# Edits to a minibinder against an ArsR-type helix-turn-helix protein

The binder covered a largely polar surface on a bacterial HTH arsR-type domain-containing protein, spanning a helical face, an exposed strand with its adjoining loop, and the N-terminal tail. All structures and binding effects described here were computed, and none was measured.

Target sequence: MRRVVHPSVDQISLAGVLSALGDPIRLEIVKVLSDGQEHVQPDFVVPVGQSTLSHHMKTLRGAGVVFSRPEGTRCFVSLRAELEQLFPGLLDVVLRSTRPSAAERA

Starting binder sequence: MVEIRLVEIFRDGDDTYVHVYLPEYDASMYVTFYEGSSDPYEYYFYSPDDSAEEDLDIEEVIKQVFELVKAAQ

Modelled complex:
Amino acid sequence: MRRVVHPSVDQISLAGVLSALGDPIRLEIVKVLSDGQEHVQPDFVVPVGQSTLSHHMKTLRGAGVVFSRPEGTRCFVSLRAELEQLFPGLLDVVLRSTRPSAAERA
Amino acid sequence: MVEIRLVEIFRDGDDTYVHVYLPEYDASMYVTFYEGSSDPYEYYFYSPDDSAEEDLDIEEVIKQVFELVKAAQ
């Protein structure tokens, strides 16, 4: 039996969110999720092993940054919708502050 | 009896995060165990072909994964 647990909205704090985003791997995860689509774990290409990635996903989920939706034997991950409601514009600023892409310059 | 290759184990506190590969299915499986428990906190299975879900006893695979993790200690 799978036991996916997400914090309630009132348990999501700015400090917790910022702490969860304070890691290069977790920032790359969030960049992928910023397309607004659901993703599965093999979609993430990061310079760590997949078991380490599983740990990062649990950290993001526990902070209220990502939402994990189990379906059959798979799990679909997306940005948690409440994050933008609680902290408008926060994620956009964080992601713009990492590295400008070629598309942003064109 | 299914061939399972242990790819990576990552331990953090009481949790063990496991990645295995099932070459017969070209499939990756991600399992998280509590320390000392064979009942996983969560598990997910990804293959390019749905046949793995039809032919595979997931509970038995998880038991095999747990034994691989124990042997790797």
């Amino acid at each position: 039996m799978r036991r996916v647990v997400h914090p309630s909205v009132d348990q999501i704090s700015l400090a917790g969110v910022l702490s969860a985003l304070g890691d290069p791997i977790r920032l790359e995860i969030v960049k992928v999720l910023s397309d607004g689509q659901e993703h599965v774990q093999p979609d993430f290409v990061v310079p760590v092993g997949q078991s380490t990635l599983s740990h990062h996903m649990k950290t993001l989920r526990g902070a209220g940054v990502v939402f994990s939706r189990p379906e059959g034997t798979r799990c679909f991950v997306s940005l948690r919708a409440e994050l933008e409601q609680l902290f408008p514009g926060l994620l956009d600023v964080v992601l713009r502050s990492t590295r400008p892409s070629a598309a942003e310059r064109a | 009896m299914v061939e399972i290759r242990l790819v990576e184990i990552f331990r953090d506190g009481d949790d063990t995060y496991v990645h295995v590969y099932l070459p017969e299915y070209d499939a990756s499986m991600y399992v998280t165990f509590y320390e000392g428990s064979s009942d996983p906190y969560e598990y997910y299975f990804y293959s390019p072909d749905d046949s793995a879900e039809e032919d595979l006893d997931i509970e038995e695979v998880i038991k095999q994964v747990f034994e691989l993790v124990k042997a790797a200690q």

The 73-residue binder presented a four-stranded sheet. Its first two strands lay against the target helix bearing Gln50 to Lys58, and its third reached target Gln41 and Pro42. The fourth ran beside target Thr73 to Cys75, while the preceding loop met the tail.

## Y30L

With Y30L, in the third strand, the design far outperformed the start in silico. Tyr30 had rested against target Gln41, Pro42 and Gln50, whereas leucine touched only Gln41. Binder Tyr44 and Phe45 gained contact with target Thr73, although Asp12 lost its hydrogen bond to target His55. The smaller side chain may have let the sheet settle more comfortably. The edit was kept.

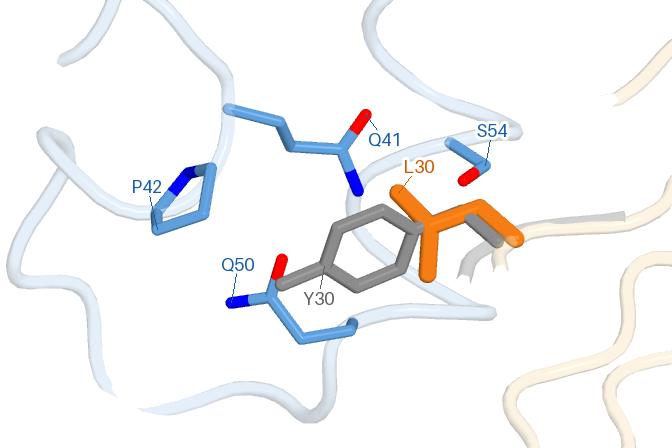
Y30L beside target Gln41, Pro42, Gln50 and Ser54, with the old side chain gray, the new one orange and target residues blue. Here and below, any dashes link polar atoms that lie close in one sampled model; only those that persist from model to model count as bonds in the text.

## Y44S

Y44S, in the fourth strand, made the modelled interaction far weaker than in the best design so far. Tyr44 had contacted target Arg2, Pro70, Thr73, Arg74 and Cys75, and with serine no reliable binding arrangement emerged. In this sequence, docking apparently depended on the ring's packing. Tyr44 was retained.

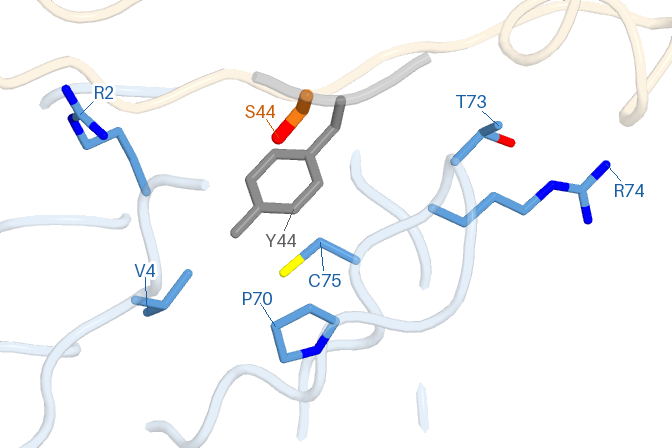
Y44S with target Arg2, Val4, Pro70, Thr73, Arg74 and Cys75.

## E8D and F45A

The modelled interface improved when E8D and F45A were combined. In the first strand, Glu8 had reached target Gly49 through Thr52, while the shorter aspartate hydrogen-bonded only to the backbone and side chain of Ser51. In the fourth, Ala45 gave up packing against target Thr73 but preserved their backbone hydrogen bond. Binder Phe10 gained a backbone hydrogen bond to target Ser51, and Asp12 recovered its bond to target His55. Both edits were carried forward, though neither could be credited alone.

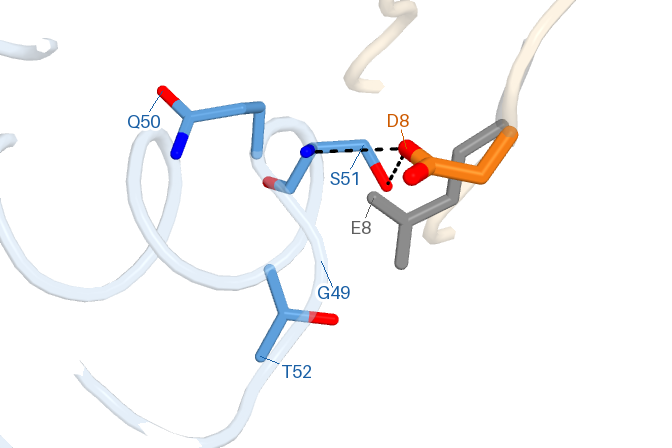
E8D beside target Gly49, Gln50, Ser51 and Thr52.

## E42D and Y43V

A design with E42D and Y43V, both in the fourth strand, greatly underperformed the best design so far in silico. Asp42 maintained the salt bridge to target Arg61, but Val43 only grazed target Arg2, which Tyr43 had held through packing and a backbone hydrogen bond. Binder Tyr44 also lost Arg2, and Asp39 lost its salt bridge to target Arg3. A looser hold on the tail may explain the result, although the shorter acid could have contributed. Both edits were dropped.

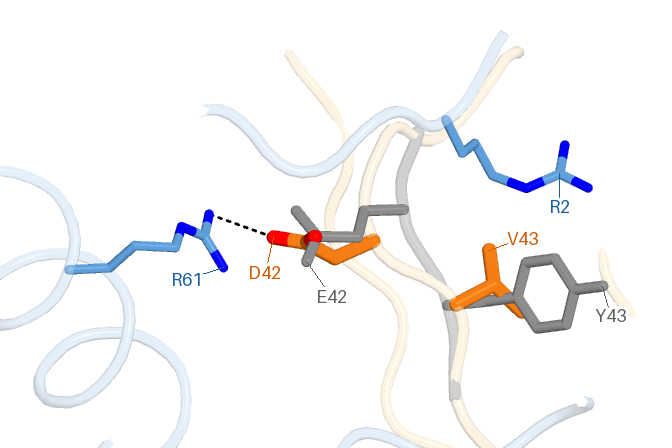
E42D and Y43V with target Arg2 and Arg61.

## Y17F

Y17F, in the second strand, left the modelled interaction essentially unchanged. Phenylalanine covered target Ser51, Ser54, His55 and Lys58 just as tyrosine had, suggesting that the ring supplied the packing and the hydroxyl added little. Tyr17 stayed.

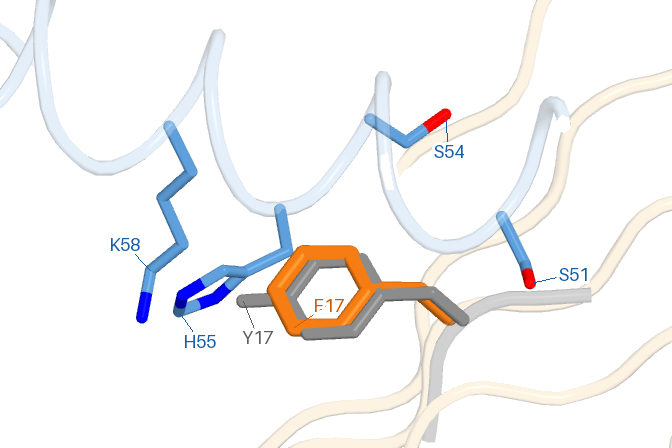
Y17F against target Ser51, Ser54, His55 and Lys58.

## D8L and D12N

With D8L and D12N in the first strand, the modelled interface deteriorated sharply. The aspartates had hydrogen-bonded to target Ser51 and His55, respectively, and the edited binder could not be placed with confidence. Leucine cannot form side-chain hydrogen bonds and asparagine removes a charge, but this design did not separate those effects. Neither edit was kept.

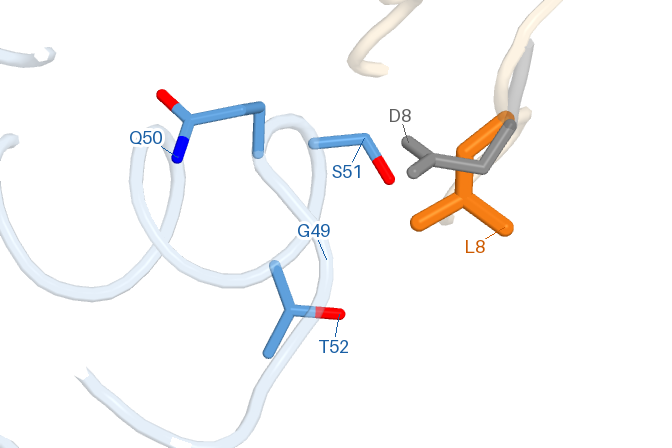
D8L overlaid on the earlier pose, near target Gly49 to Thr52.

## D8L and A45N

Pairing D8L with A45N made the modelled interaction much weaker, and the pair was discarded. The binder's position became uncertain. Ala45 had bonded to target Thr73 through its backbone, which asparagine could in principle also do. Loss of the bonds from binder Asp8 to target Ser51 therefore seemed the likelier cause, though it was not isolated here.

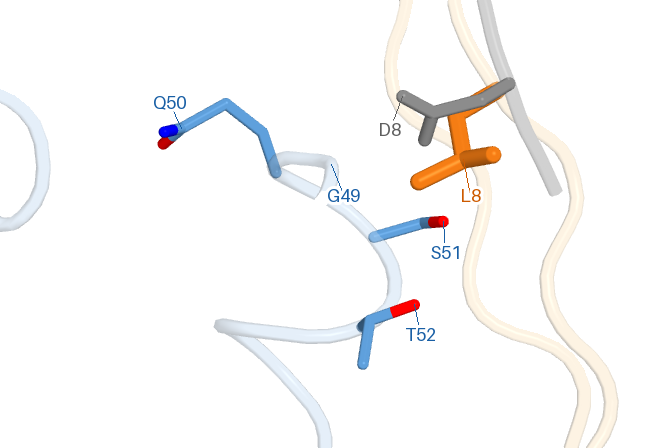
D8L superimposed on the earlier pose, with target Gly49 to Thr52.

## F10L and A45I

The design carrying F10L and A45I performed about as well in silico as the best design so far. Leu10, in the first strand, retained phenylalanine's packing against target Ser51, Thr52 and His55, but not the backbone hydrogen bond to Ser51. Ile45 kept the backbone bond to target Thr73 and added packing there. Both positions appeared to tolerate other hydrophobic side chains, but neither edit was adopted.

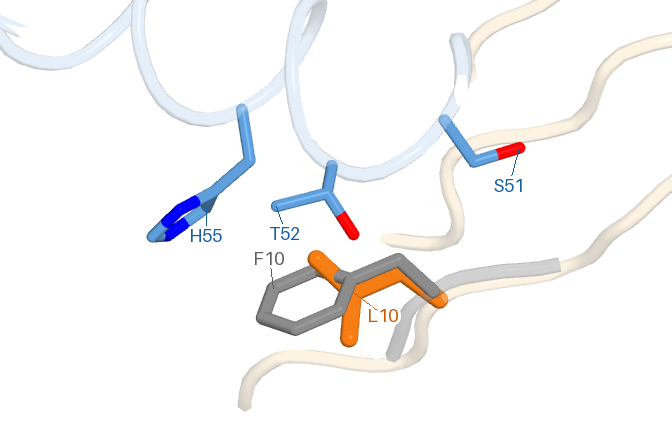
F10L against target Ser51, Thr52 and His55.

## D12L

D12L caused a large deterioration of the modelled interface and was rejected. Asp12 had touched and hydrogen-bonded to target His55, whereas the leucine design had no dependable placement. This first-strand position probably needed a polar partner for the histidine, a role that a hydrocarbon of similar shape could not fill.

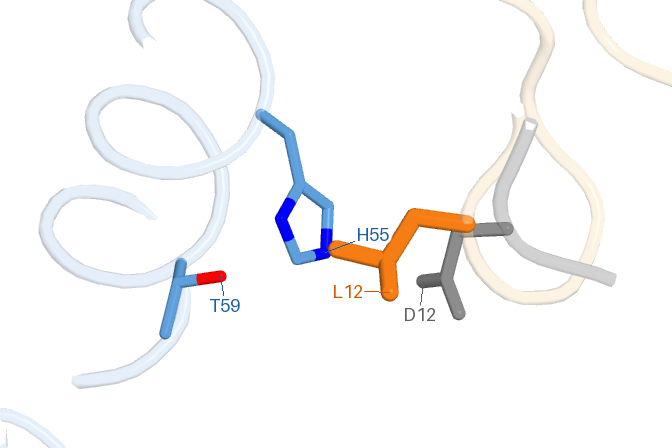
D12L overlaid on the earlier pose, near target His55 and Thr59.

## D39N and A45D

After D39N and A45D, the modelled interaction became far weaker. In the binder loop, Asn39 exchanged aspartate's packing and salt bridge with target Arg3 for a hydrogen bond to the backbone of target Met1. Asp45 kept the backbone bond to target Thr73 and pressed against that residue. Other designs lost the Arg3 bridge at little cost, so placing a charge at position 45 may have been the greater problem. Both edits were set aside.

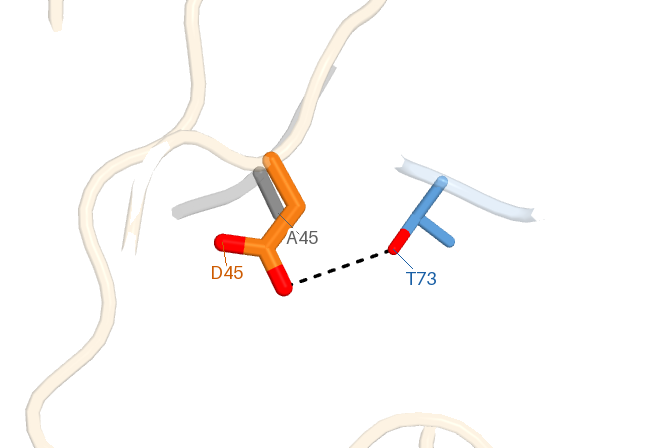
A45D beside target Thr73.

## V18I

V18I made no appreciable difference to the modelled interface. Valine and isoleucine at this second-strand position each only brushed target Ser51, so the added carbon probably had little to engage. The binder loop traded its salt bridge with target Arg3 for hydrogen bonds to target Met1, without evident benefit. Val18 remained.

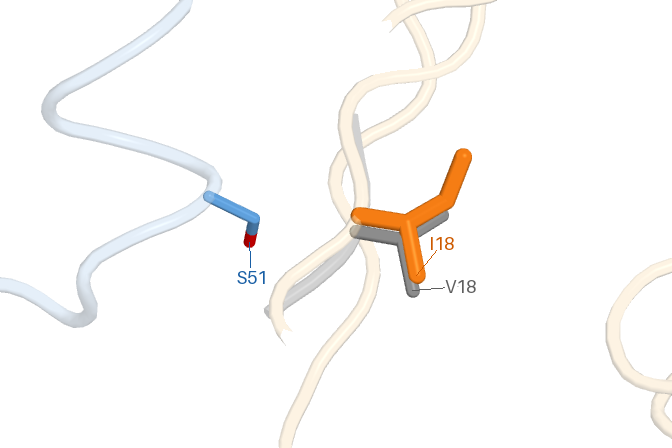
V18I near target Ser51.

## D8Q and H19Q

Together, D8Q and H19Q underperformed the best design so far by a wide margin in silico. Asp8 had bonded to target Ser51, and His19, in the second strand, had leaned on target Gln50. No trustworthy arrangement was obtained with the glutamines. A longer, neutral side chain may have suited position 8 poorly, but losing the histidine ring could also have mattered. Neither edit was retained.

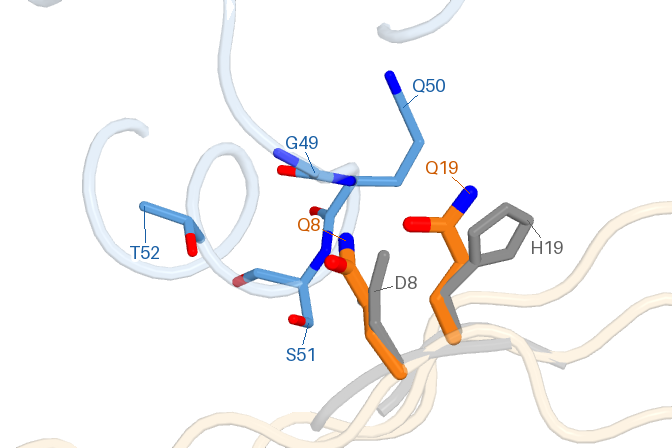
D8Q and H19Q overlaid on the earlier pose, near target Gly49 to Thr52.

## D8L

On its own, D8L left the modelled interaction far weaker and was rejected. Without the carboxylate that had bonded to target Ser51, the binder had no well-defined position. Ser51 lies near the start of a helix, where exposed backbone amides typically favor an acidic partner. This edit could have sufficed to explain both earlier results involving it.

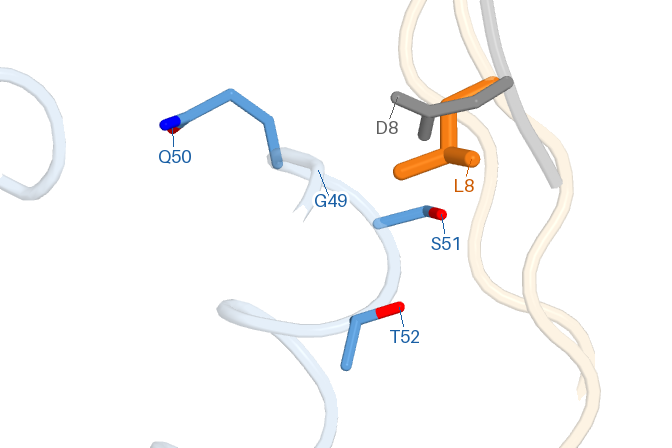
D8L placed on the earlier pose, beside target Gly49 to Thr52.

## Y44S with E8D and F45A present

Y44S, now made in the design containing Y30L, E8D and F45A, improved the modelled interface and was kept. Serine retained contact with target Arg74 and Cys75 while releasing Arg2, Pro70 and Thr73. Binder Asp39 and Tyr41 gained hydrogen bonds to the backbone of target Met1, and Pro40 settled against target Arg3, although salt bridges to target Lys58 and Arg3 disappeared.

The same edit had been very costly before E8D and F45A. Those edits may have made docking less dependent on the ring, but the contacts did not establish why the outcome reversed.

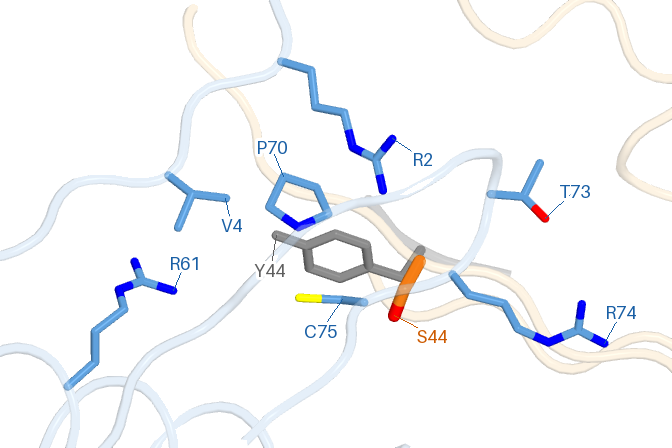
Y44S with target Arg2, Val4, Arg61, Pro70 and Thr73 to Cys75.

## F10H and Y17F

With F10H and Y17F, the modelled interaction stayed about level with the best design so far. His10 preserved phenylalanine's contacts and added hydrogen bonds to target Thr52 and His55, while Phe17 packed as tyrosine had. Binder Asp15 regained its salt bridge to target Lys58. The new polar contacts may merely have repaid the cost of displacing water. The pair was not carried forward.

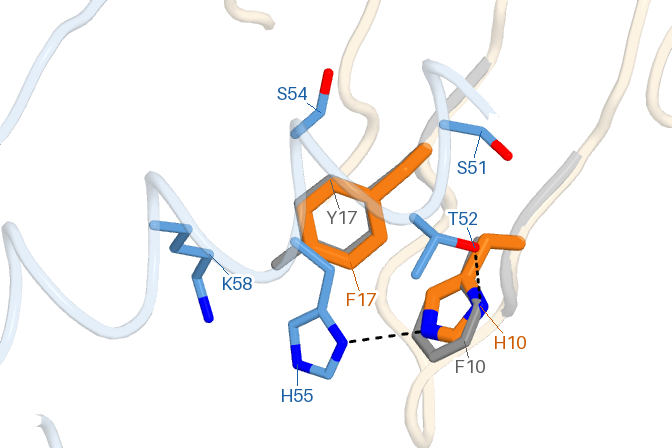
F10H and Y17F against target Ser51, Thr52, Ser54, His55 and Lys58.

## V18T

The V18T design roughly matched the best design so far in silico and was not adopted. Like valine, the similarly shaped but polar threonine scarcely reached target Ser51, consistent with a peripheral role for this position.

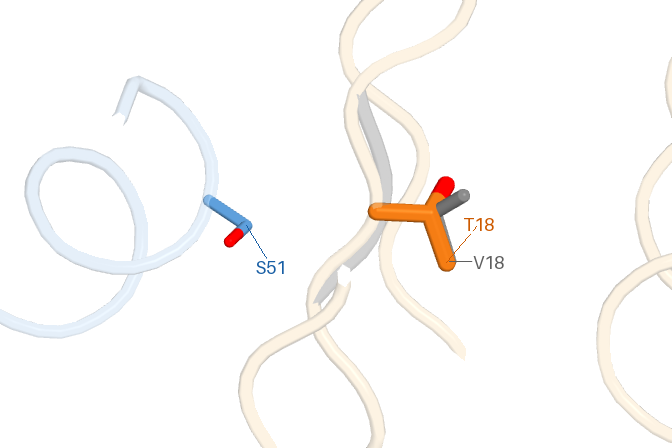
V18T near target Ser51.

## Final design and interface preferences

The best design overall carried E8D, Y30L, Y44S and F45A, and it far outperformed the start in silico, with a confidently predicted interface.

Final binder sequence: MVEIRLVDIFRDGDDTYVHVYLPEYDASMLVTFYEGSSDPYEYSAYSPDDSAEEDLDIEEVIKQVFELVKAAQ

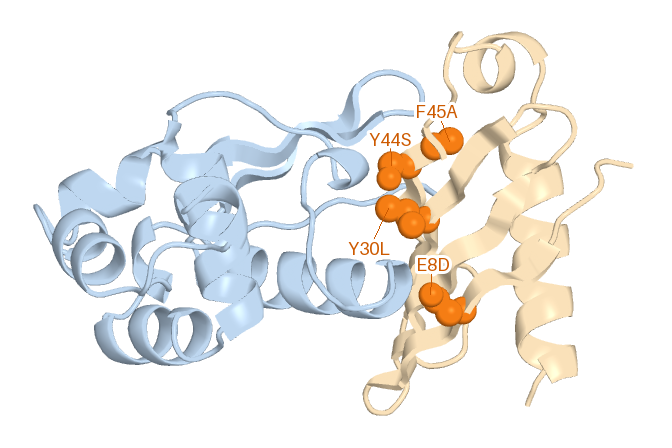
The final complex, with the target pale blue, the binder pale orange and side chains that differ from the start as orange spheres.

Along the target helix, the predictions favored aspartates at binder positions 8 and 12, facing target Ser51 and His55, and strongly disfavored leucine at either. Packing there was less selective: binder position 17 accepted tyrosine or phenylalanine, and position 10 accepted phenylalanine or, in paired edits, leucine or histidine. Beside target Gln41, binder position 30 did much better with leucine than tyrosine.

On the fourth strand, the predictions favored backbone pairing with target Thr73 through a small or aliphatic residue at binder position 45, with serine at 44 only once E8D and F45A were present. The preferred design also retained binder Glu42 against target Arg61, Tyr43 against target Arg2, and the untested Tyr46 against target Val40, Pro42 and Arg74. The predictions argued against shortening positions 42 and 43 together and, less certainly, against an acid at 45.